# Mutating an antibody Fv against a putative pterin-4-alpha-carbinolamine dehydratase

The target is a putative pterin-4-alpha-carbinolamine dehydratase from Pontibacillus: MSTLSQTEIKQKHEDIPQWEVKDEVEIERVYTFAQYKDGLEFVQQIGTIADEKDHHPSIRLEYKEVIVALTSHDVGGLTNRDFDLAQRFDEVYENRK

The starting Fv, numbered sequentially along each chain: VH: EVTLKESGPALVKPTQTLTLTCTFSGFSLSTSGVKVGWIRQPPGKALEWLANINYNVKNYYNPSLKNRLTISKDTSKNQVVLTMTNMDPVDTATYYCARVVFRYFDVWGQGTMVTVSS VL: DIQMTQSPSSLSASVGDRVTITCLASEDVDGRLAWYQQKPGKAPKLLIYAAFVLQSGVPSRFSGSGSGTDYTLTISSLQPEDFATYYCQQGYSRPLTFGGGTKVEIK

Predicted structure:
Amino acid sequence: MSTLSQTEIKQKHEDIPQWEVKDEVEIERVYTFAQYKDGLEFVQQIGTIADEKDHHPSIRLEYKEVIVALTSHDVGGLTNRDFDLAQRFDEVYENRK
Amino acid sequence: EVTLKESGPALVKPTQTLTLTCTFSGFSLSTSGVKVGWIRQPPGKALEWLANINYNVKNYYNPSLKNRLTISKDTSKNQVVLTMTNMDPVDTATYYCARVVFRYFDVWGQGTMVTVSS
Amino acid sequence: DIQMTQSPSSLSASVGDRVTITCLASEDVDGRLAWYQQKPGKAPKLLIYAAFVLQSGVPSRFSGSGSGTDYTLTISSLQPEDFATYYCQQGYSRPLTFGGGTKVEIK
Repeated sequence: MSTLSQTEIKQKHEDIPQWEVKDEVEIERVYTFAQYKDGLEFVQQIGTIADEKDHHPSIRLEYKEVIVALTSHDVGGLTNRDFDLAQRFDEVYENRK
Repeated sequence: EVTLKESGPALVKPTQTLTLTCTFSGFSLSTSGVKVGWIRQPPGKALEWLANINYNVKNYYNPSLKNRLTISKDTSKNQVVLTMTNMDPVDTATYYCARVVFRYFDVWGQGTMVTVSS
Repeated sequence: DIQMTQSPSSLSASVGDRVTITCLASEDVDGRLAWYQQKPGKAPKLLIYAAFVLQSGVPSRFSGSGSGTDYTLTISSLQPEDFATYYCQQGYSRPLTFGGGTKVEIK
């Protein structure tokens, strides 16, 4: 599997418009919550999905935020796996409200 | 509080066109990411997805209904309208509208029973 | 179209029982699986989405599991208000399709 082209990244980004594309090698989103416990629950949920897909994000749990970053370390950039996983995480988050 | 309510005729004759209105509250179709869908359930039978209308993009229809369906919205009235042509007794069912987040139906209306008979 | 096969079609159980309902998809649905509860004369109510995520306000005795084509709804200790019909639904590809339902009745 190889990294996505700049054109491919732009197309895939349309499916996850709230994510920031960083240097064409990483995507990141900050999820916000009313309570710390809700962020903790979200971390557990997305961790379960990451294990199922055998592809794991960087996750930082803050007081009322969860910062999630994705890249494909094995190829040194972004692949379809990163965008597919980001969409799964957005589905979990958006259904909470 | 999010609510949806279906309205329309309880009885329709075969070949007529059914028009159902979904009136909702607690969210707006002008809001980014908001979707509404229609699902029906014949008496004693399983649920069948009919159509979704997205916030600002293309409508989606169950292909099994062969272009009998049209879904539209009126954002000023918080309404979604479903039209189904050439009604037949097999279309007798309870019709639901529901809020859609991605492809799941998280809040449902109470449903409206539509009987198709002479 | 992705066909969803539920089993069993009906079951009888007692209050306090552990109940397990199975949903088999004809194709991999990648965890995009929901469970709904429907009581007679009422609209369905979303219980679980994304295969395992509990909808807000749903009691913790309900849980979902599975991946690929095989999914399970579990009620750990059946309560009187849980006697209903349960439906699975795949959200992976259009047309969105539902299982045939599982009726849970009082023994």

All structures and effects described here are computed predictions, and none has been checked by experiment.

## Light-chain Y49W

What happens when the framework residue light-chain Tyr49 becomes tryptophan?

Prediction: Y49W is predicted to be deleterious. The tyrosine lies against target Val92 and Asn95 and hydrogen-bonds to the Val92 backbone. Tryptophan is bulkier and lacks the hydroxyl, which may spoil that fit, though the mutant cannot be placed reliably on the target.

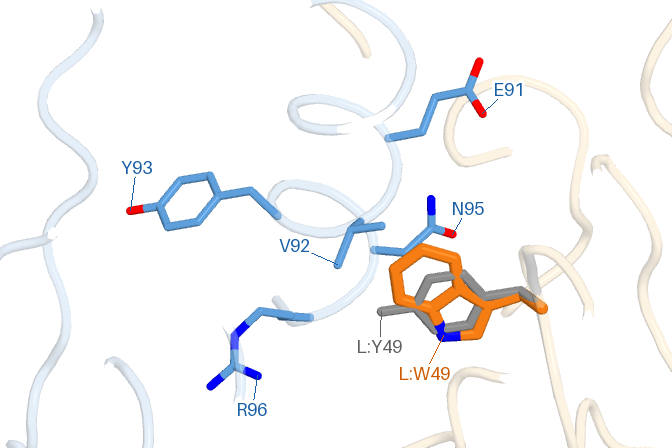
Light-chain Y49W, overlaid on the parent's pose, with the old side chain in gray, the new one in orange and target residues, including Val92 and Asn95, in blue. These views use one predicted model apiece and draw its polar contacts as dashes; the description keeps to bonds found in a majority of the models.

## Light-chain G31S

How does serine fare in place of light-chain Gly31?

Prediction: Predicted affinity falls with G31S. The glycine only grazes target Arg88, and the mutant's binding geometry is uncertain, so the contacts offer little explanation. CDR-L1 may need glycine's small size or backbone freedom.

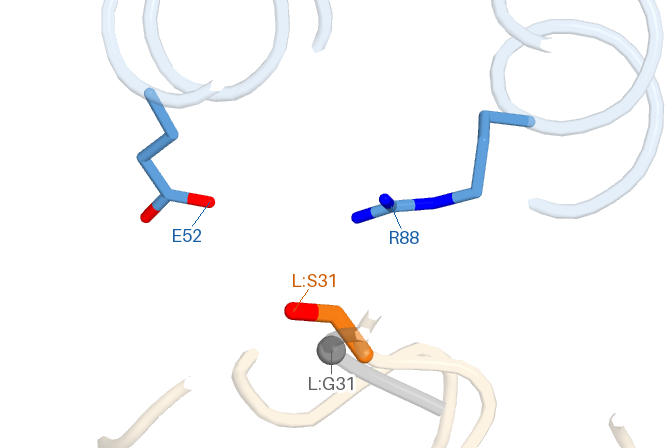
Light-chain G31S beside target Glu52 and Arg88.

## Light-chain V53H

Does histidine suit the place of light-chain Val53?

Prediction: V53H lowers predicted affinity. Valine nestles against target Gln45 and Val92, where a larger, more polar ring probably fits poorly. No dependable complex emerges for this mutant.

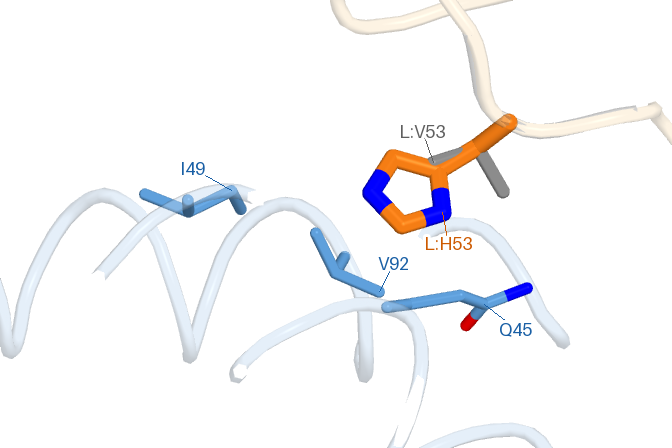
Light-chain V53H, overlaid on the parent's pose, with target Gln45, Ile49 and Val92.

## Light-chain F52S

What if light-chain Phe52 gives way to serine?

Prediction: F52S is expected to be deleterious. The phenyl ring covers a helical patch formed by target Gln45, Thr48 and Ile49. Serine is presumably too small and polar to do the same, although the mutant's position on the target is unresolved.

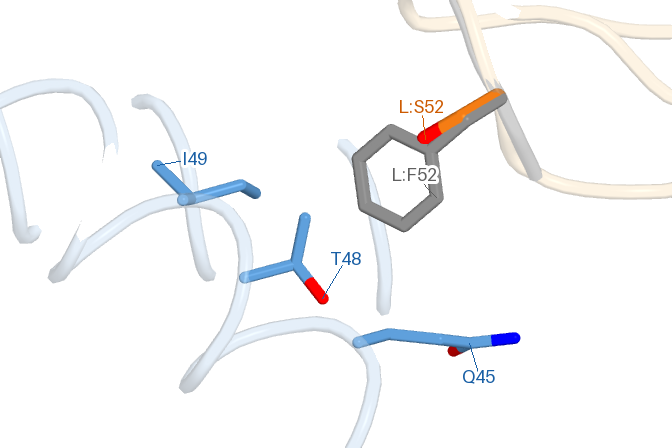
Light-chain F52S, overlaid on the parent's pose, with target Gln45, Thr48 and Ile49.

## Light-chain V53A

How does alanine compare with light-chain Val53?

Prediction: With V53A, predicted affinity falls. Alanine lacks the methyl branches that valine presents to target Gln45 and Val92, and the mutant has no convincing docked structure. Together with the histidine result, this suggests a site sensitive to size in both directions.

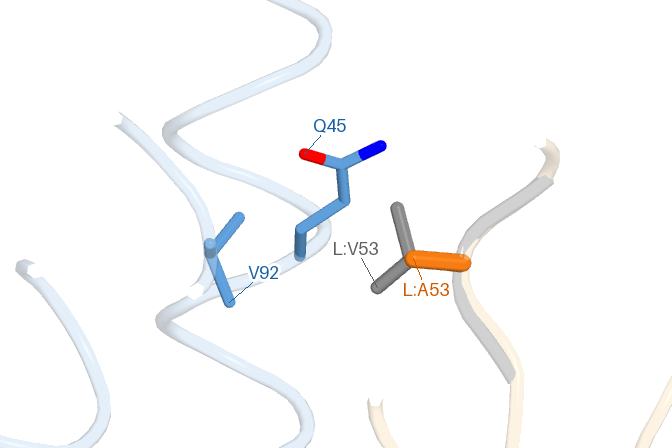
Light-chain V53A, overlaid on the parent's pose, with target Gln45 and Val92.

## Heavy-chain K35G

What does replacing heavy-chain Lys35 with glycine do?

Prediction: Predicted affinity rises sharply, and K35G enters the parent sequence. Neither residue makes lasting contact with the target, so direct interactions do not explain the gain. Removing a long, charged side chain from CDR-H1 might let neighboring loops settle more favorably.

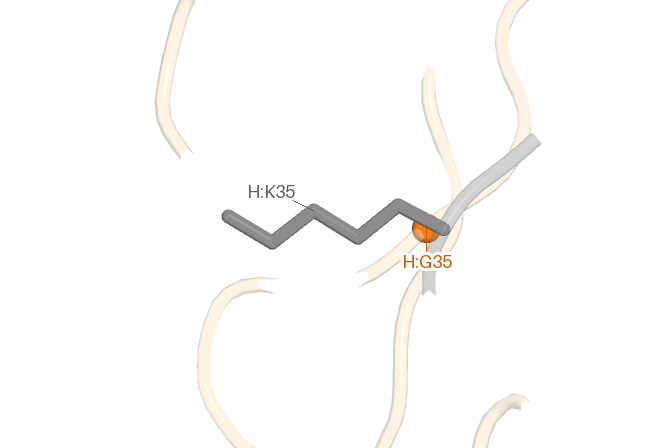
Heavy-chain K35G, with no target residue near enough to show.

## Heavy-chain F102N

How does asparagine perform in place of heavy-chain Phe102?

Prediction: F102N is predicted to be deleterious. This CDR-H3 ring rests on target Asp90, Glu91 and Glu94. Asparagine still touches Glu91 and hydrogen-bonds to target Glu94 and Asn95, while light-chain Tyr49 loses its packing against target Val92. The new bonds apparently do not repay the lost packing: even acidic residues have carbon stems that a ring can cover.

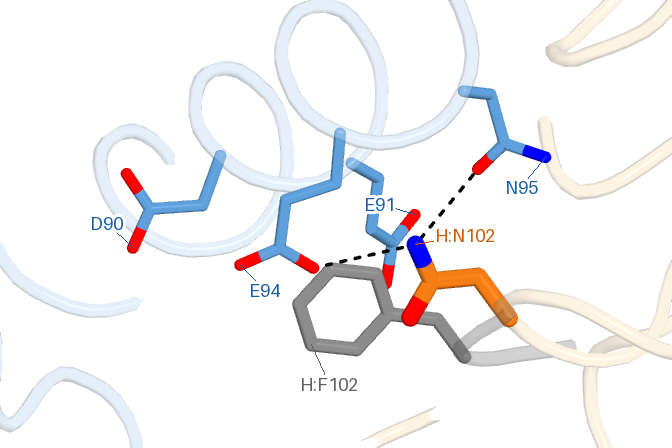
Heavy-chain F102N with target Asp90, Glu91, Glu94 and Asn95.

## Light-chain D30Q

What follows when light-chain Asp30 becomes glutamine?

Prediction: D30Q causes a large fall in predicted affinity. Although close to the like-charged target Glu52, the aspartate forms salt bridges with target Lys53 and Arg88, plus a backbone hydrogen bond to Arg88. The mutant's arrangement is uncertain, but losing the negative charge is a plausible cause.

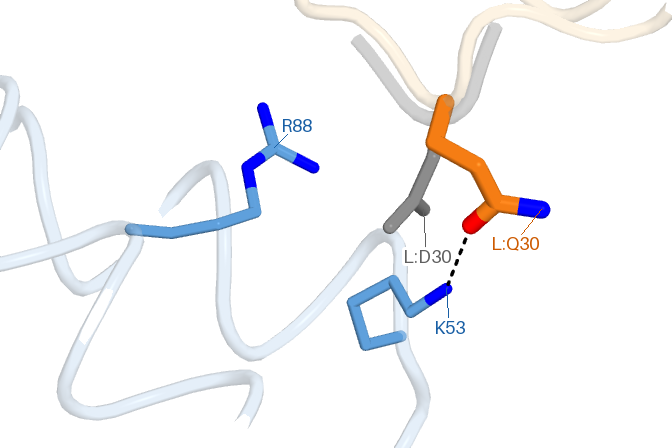
Light-chain D30Q near target Lys53 and Arg88.

## Heavy-chain D106N

What is the effect of turning heavy-chain Asp106 into asparagine?

Prediction: D106N is predicted to be beneficial and joins K35G in the parent sequence. Aspartate merely brushes target Lys97, whereas asparagine hydrogen-bonds to target Asn95, perhaps because its amide can donate as well as accept. Heavy-chain Tyr104 also settles against Asn95. The gain comes even though light-chain Asp30 loses its salt bridge to target Arg88.

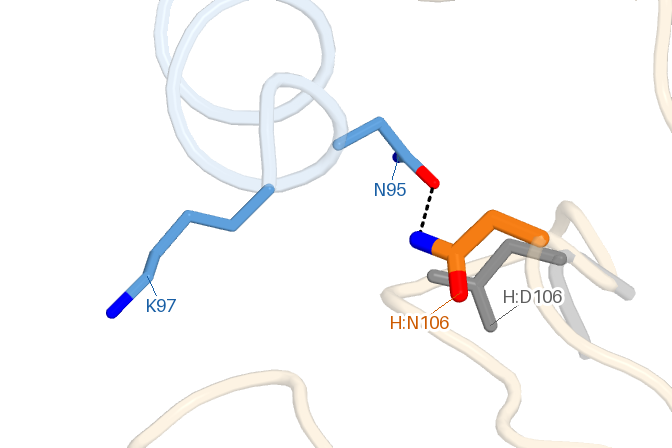
Heavy-chain D106N with target Asn95 and Lys97.

## Light-chain R32H

Does histidine suit the position of light-chain Arg32?

Prediction: Predicted affinity falls steeply with R32H. Arginine lies against target Arg88, despite their like charges, and forms a salt bridge with target Glu91. Histidine keeps the packing but offers Glu91 only a hydrogen bond, and light-chain Val53 loses its packing against target Gln45. The salt bridge seems to be worth more than the repulsion costs.

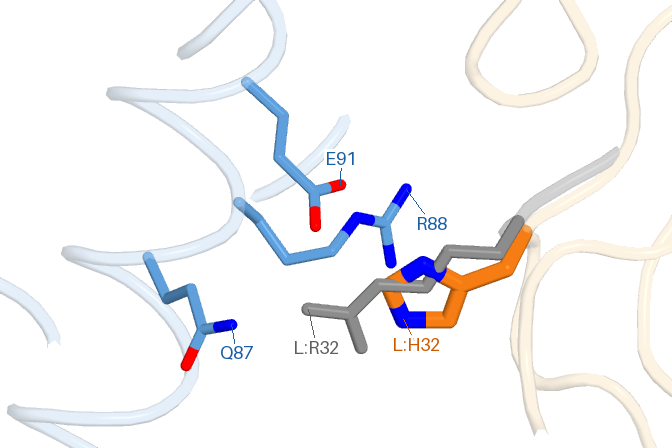
Light-chain R32H beside target Gln87, Arg88 and Glu91.

## Heavy-chain F105I

What if isoleucine replaces heavy-chain Phe105?

Prediction: Predicted affinity rises, so F105I is added to the parent sequence. Neither side chain consistently touches the target, leaving the reason unclear. An indirect effect on the shape of CDR-H3 is possible.

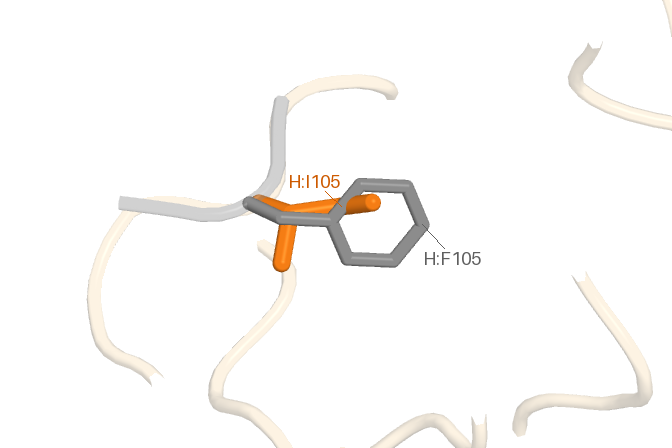
Heavy-chain F105I, with no target residue close enough to draw.

## Heavy-chain N106D

What happens if heavy-chain Asn106 returns to aspartate?

Prediction: N106D is predicted to be strongly deleterious. The hydrogen bond to target Asn95 disappears, leaving only glancing contact with Asn95 and Lys97. The preference for asparagine therefore holds with heavy-chain Ile105 next door.

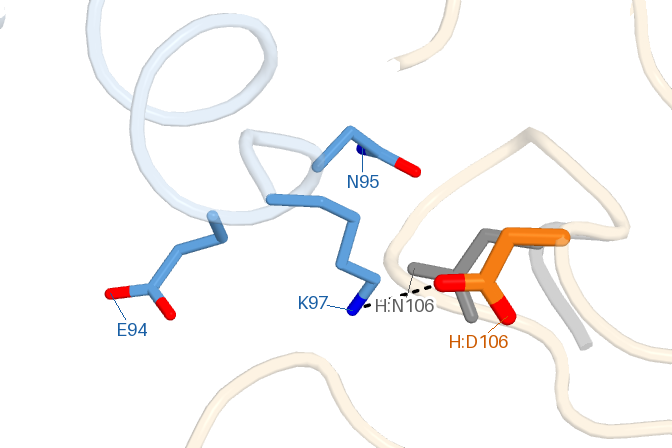
Heavy-chain N106D with target Glu94, Asn95 and Lys97.

## Light-chain Y49N

How does asparagine compare with light-chain Tyr49?

Prediction: Y49N reduces predicted affinity. In the current parent sequence, tyrosine hydrogen-bonds to the backbone of target Val92 and Arg96 and presses against Val92 and Asn95. Asparagine hardly reaches this surface. Heavy-chain Ser32 gains contact with target Pro17, and heavy-chain Asn106 bonds to the target Asn95 backbone, apparently without making up the loss. Since tryptophan also fares worse, tyrosine's particular reach and hydroxyl probably matter.

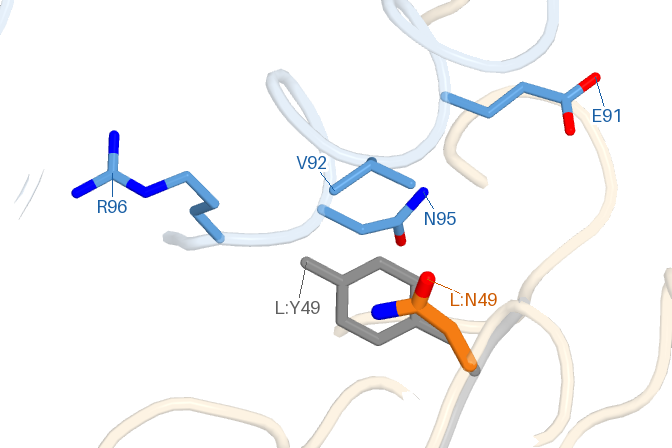
Light-chain Y49N with target Glu91, Val92, Asn95 and Arg96.

## Heavy-chain N106E

What does glutamate do in place of heavy-chain Asn106?

Prediction: N106E brings a large drop in predicted affinity. Like aspartate, glutamate only skims target Asn95 and Lys97 and forfeits the hydrogen bond to Asn95. A neutral amide seems to suit this spot better than an acid of either length, despite the nearby lysine.

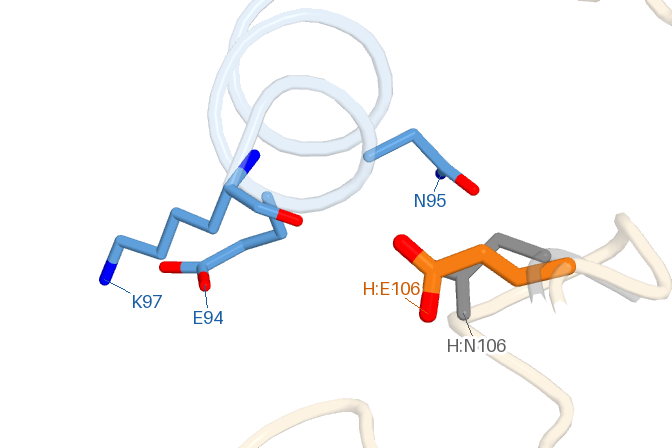
Heavy-chain N106E near target Glu94, Asn95 and Lys97.

## Light-chain D30W

How does tryptophan fare in place of light-chain Asp30?

Prediction: D30W is expected to be highly deleterious. The backbone hydrogen bond to target Arg88 survives, and heavy-chain Asn106 gains one to the target Asn95 backbone, but the salt bridge with target Lys53 is gone. As with glutamine, the missing charge is the likely problem.

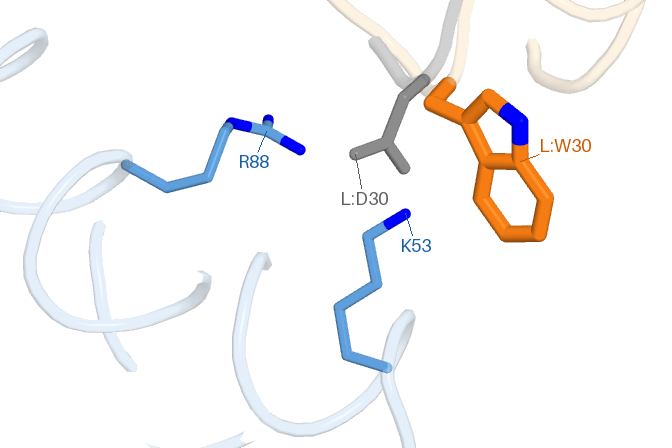
Light-chain D30W beside target Lys53 and Arg88.

## Heavy-chain Y104G

What follows when heavy-chain Tyr104 becomes glycine?

Prediction: Predicted affinity falls sharply with Y104G. The ring's contact with target Asn95 vanishes and the Fv shifts. Heavy-chain Ser32 now meets target Asp15 and Pro17, and heavy-chain Val34 meets target Glu94. Meanwhile, heavy-chain Val101 loses its backbone hydrogen bond to Asn95, heavy-chain Phe102 its packing against Glu94, and light-chain Arg32 its salt bridge to target Glu91. The tyrosine may help hold the wider interface in register.

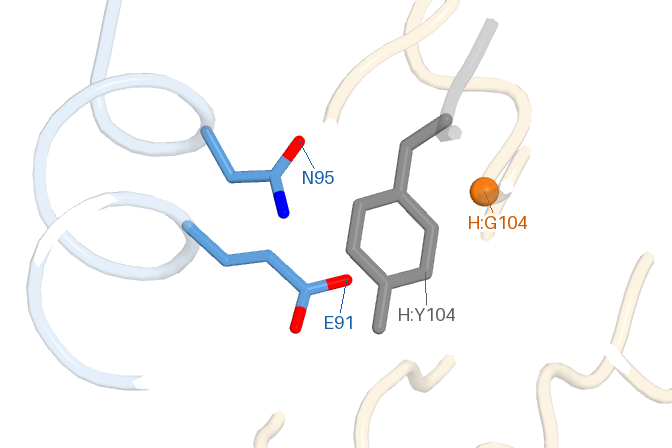
Heavy-chain Y104G with target Glu91 and Asn95.

## Light-chain F52L

Does leucine suit the place of light-chain Phe52?

Prediction: F52L is predicted to be strongly deleterious. Leucine retains contact with target Thr48 but not Gln45 or Ile49. Heavy-chain contacts also rearrange, with gains at target Pro17 and Gln87 and a new salt bridge to Glu94, but lost packing at Glu94 and Asn95 and a lost hydrogen bond to Asn95. Taken with serine, this suggests that the patch needs a broad ring, beyond hydrophobicity alone.

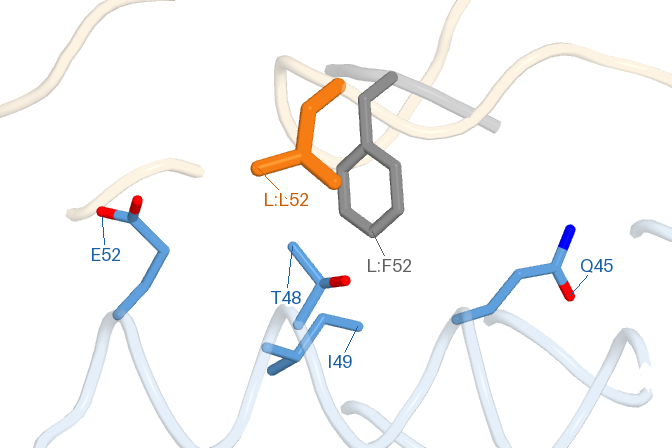
Light-chain F52L with target Gln45, Thr48, Ile49 and Glu52.

## Light-chain V53T

What if threonine replaces light-chain Val53?

Prediction: With V53T, predicted affinity falls a long way. Valine sits against target Gln45, and threonine swaps one of its methyl groups for a hydroxyl. The mutant cannot be positioned with confidence, but alongside histidine and alanine it suggests that both valine's size and its nonpolar character count.

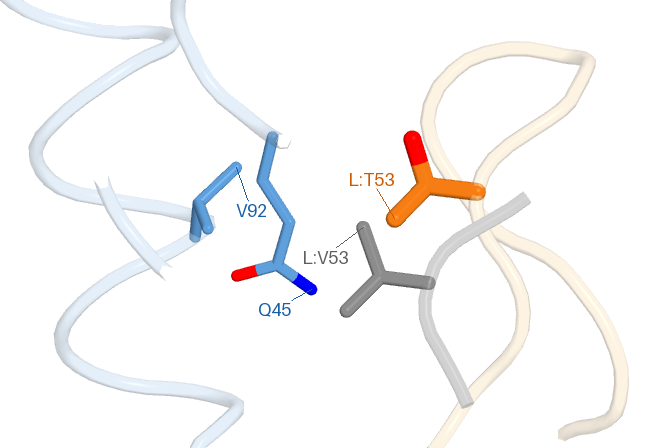
Light-chain V53T near target Gln45 and Val92.

## What this target wants from a binder

The best design carries heavy-chain K35G/F105I/D106N. Its predicted affinity is far above that of the starting Fv, and its interface is modelled with confidence.

Its sequence: VH: EVTLKESGPALVKPTQTLTLTCTFSGFSLSTSGVGVGWIRQPPGKALEWLANINYNVKNYYNPSLKNRLTISKDTSKNQVVLTMTNMDPVDTATYYCARVVFRYINVWGQGTMVTVSS VL: DIQMTQSPSSLSASVGDRVTITCLASEDVDGRLAWYQQKPGKAPKLLIYAAFVLQSGVPSRFSGSGSGTDYTLTISSLQPEDFATYYCQQGYSRPLTFGGGTKVEIK

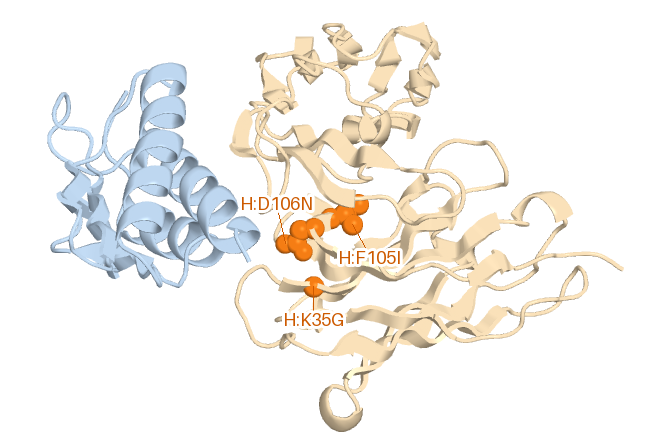
The final complex, with the target in pale blue, the binder in pale orange and heavy-chain K35G/F105I/D106N as orange spheres.

The predictions favor a binder that grips the target's helical stretch from Arg88 to Arg96. From the heavy chain, that means nonpolar Val101 and aromatic Phe102 against target Glu94 and its neighbors, with the Tyr104 ring and the neutral Asn106 amide meeting target Asn95. Light-chain Tyr49 and Gln55 add hydrogen bonds to the target backbone. Away from direct contact, glycine is preferred to lysine at heavy-chain position 35, and isoleucine to phenylalanine at 105.

On the light chain, the predictions also favor complementary charges, with Asp30 facing target Lys53 and Arg32 facing target Glu91. The target patch around Gln45, Thr48 and Ile49 is best served by the ring of light-chain Phe52 and the compact, nonpolar Val53. The mutations to avoid are those that neutralize these light-chain charges, replace the contacting aromatic rings, change the size or polarity of light-chain Val53, or put an acid at heavy-chain position 106.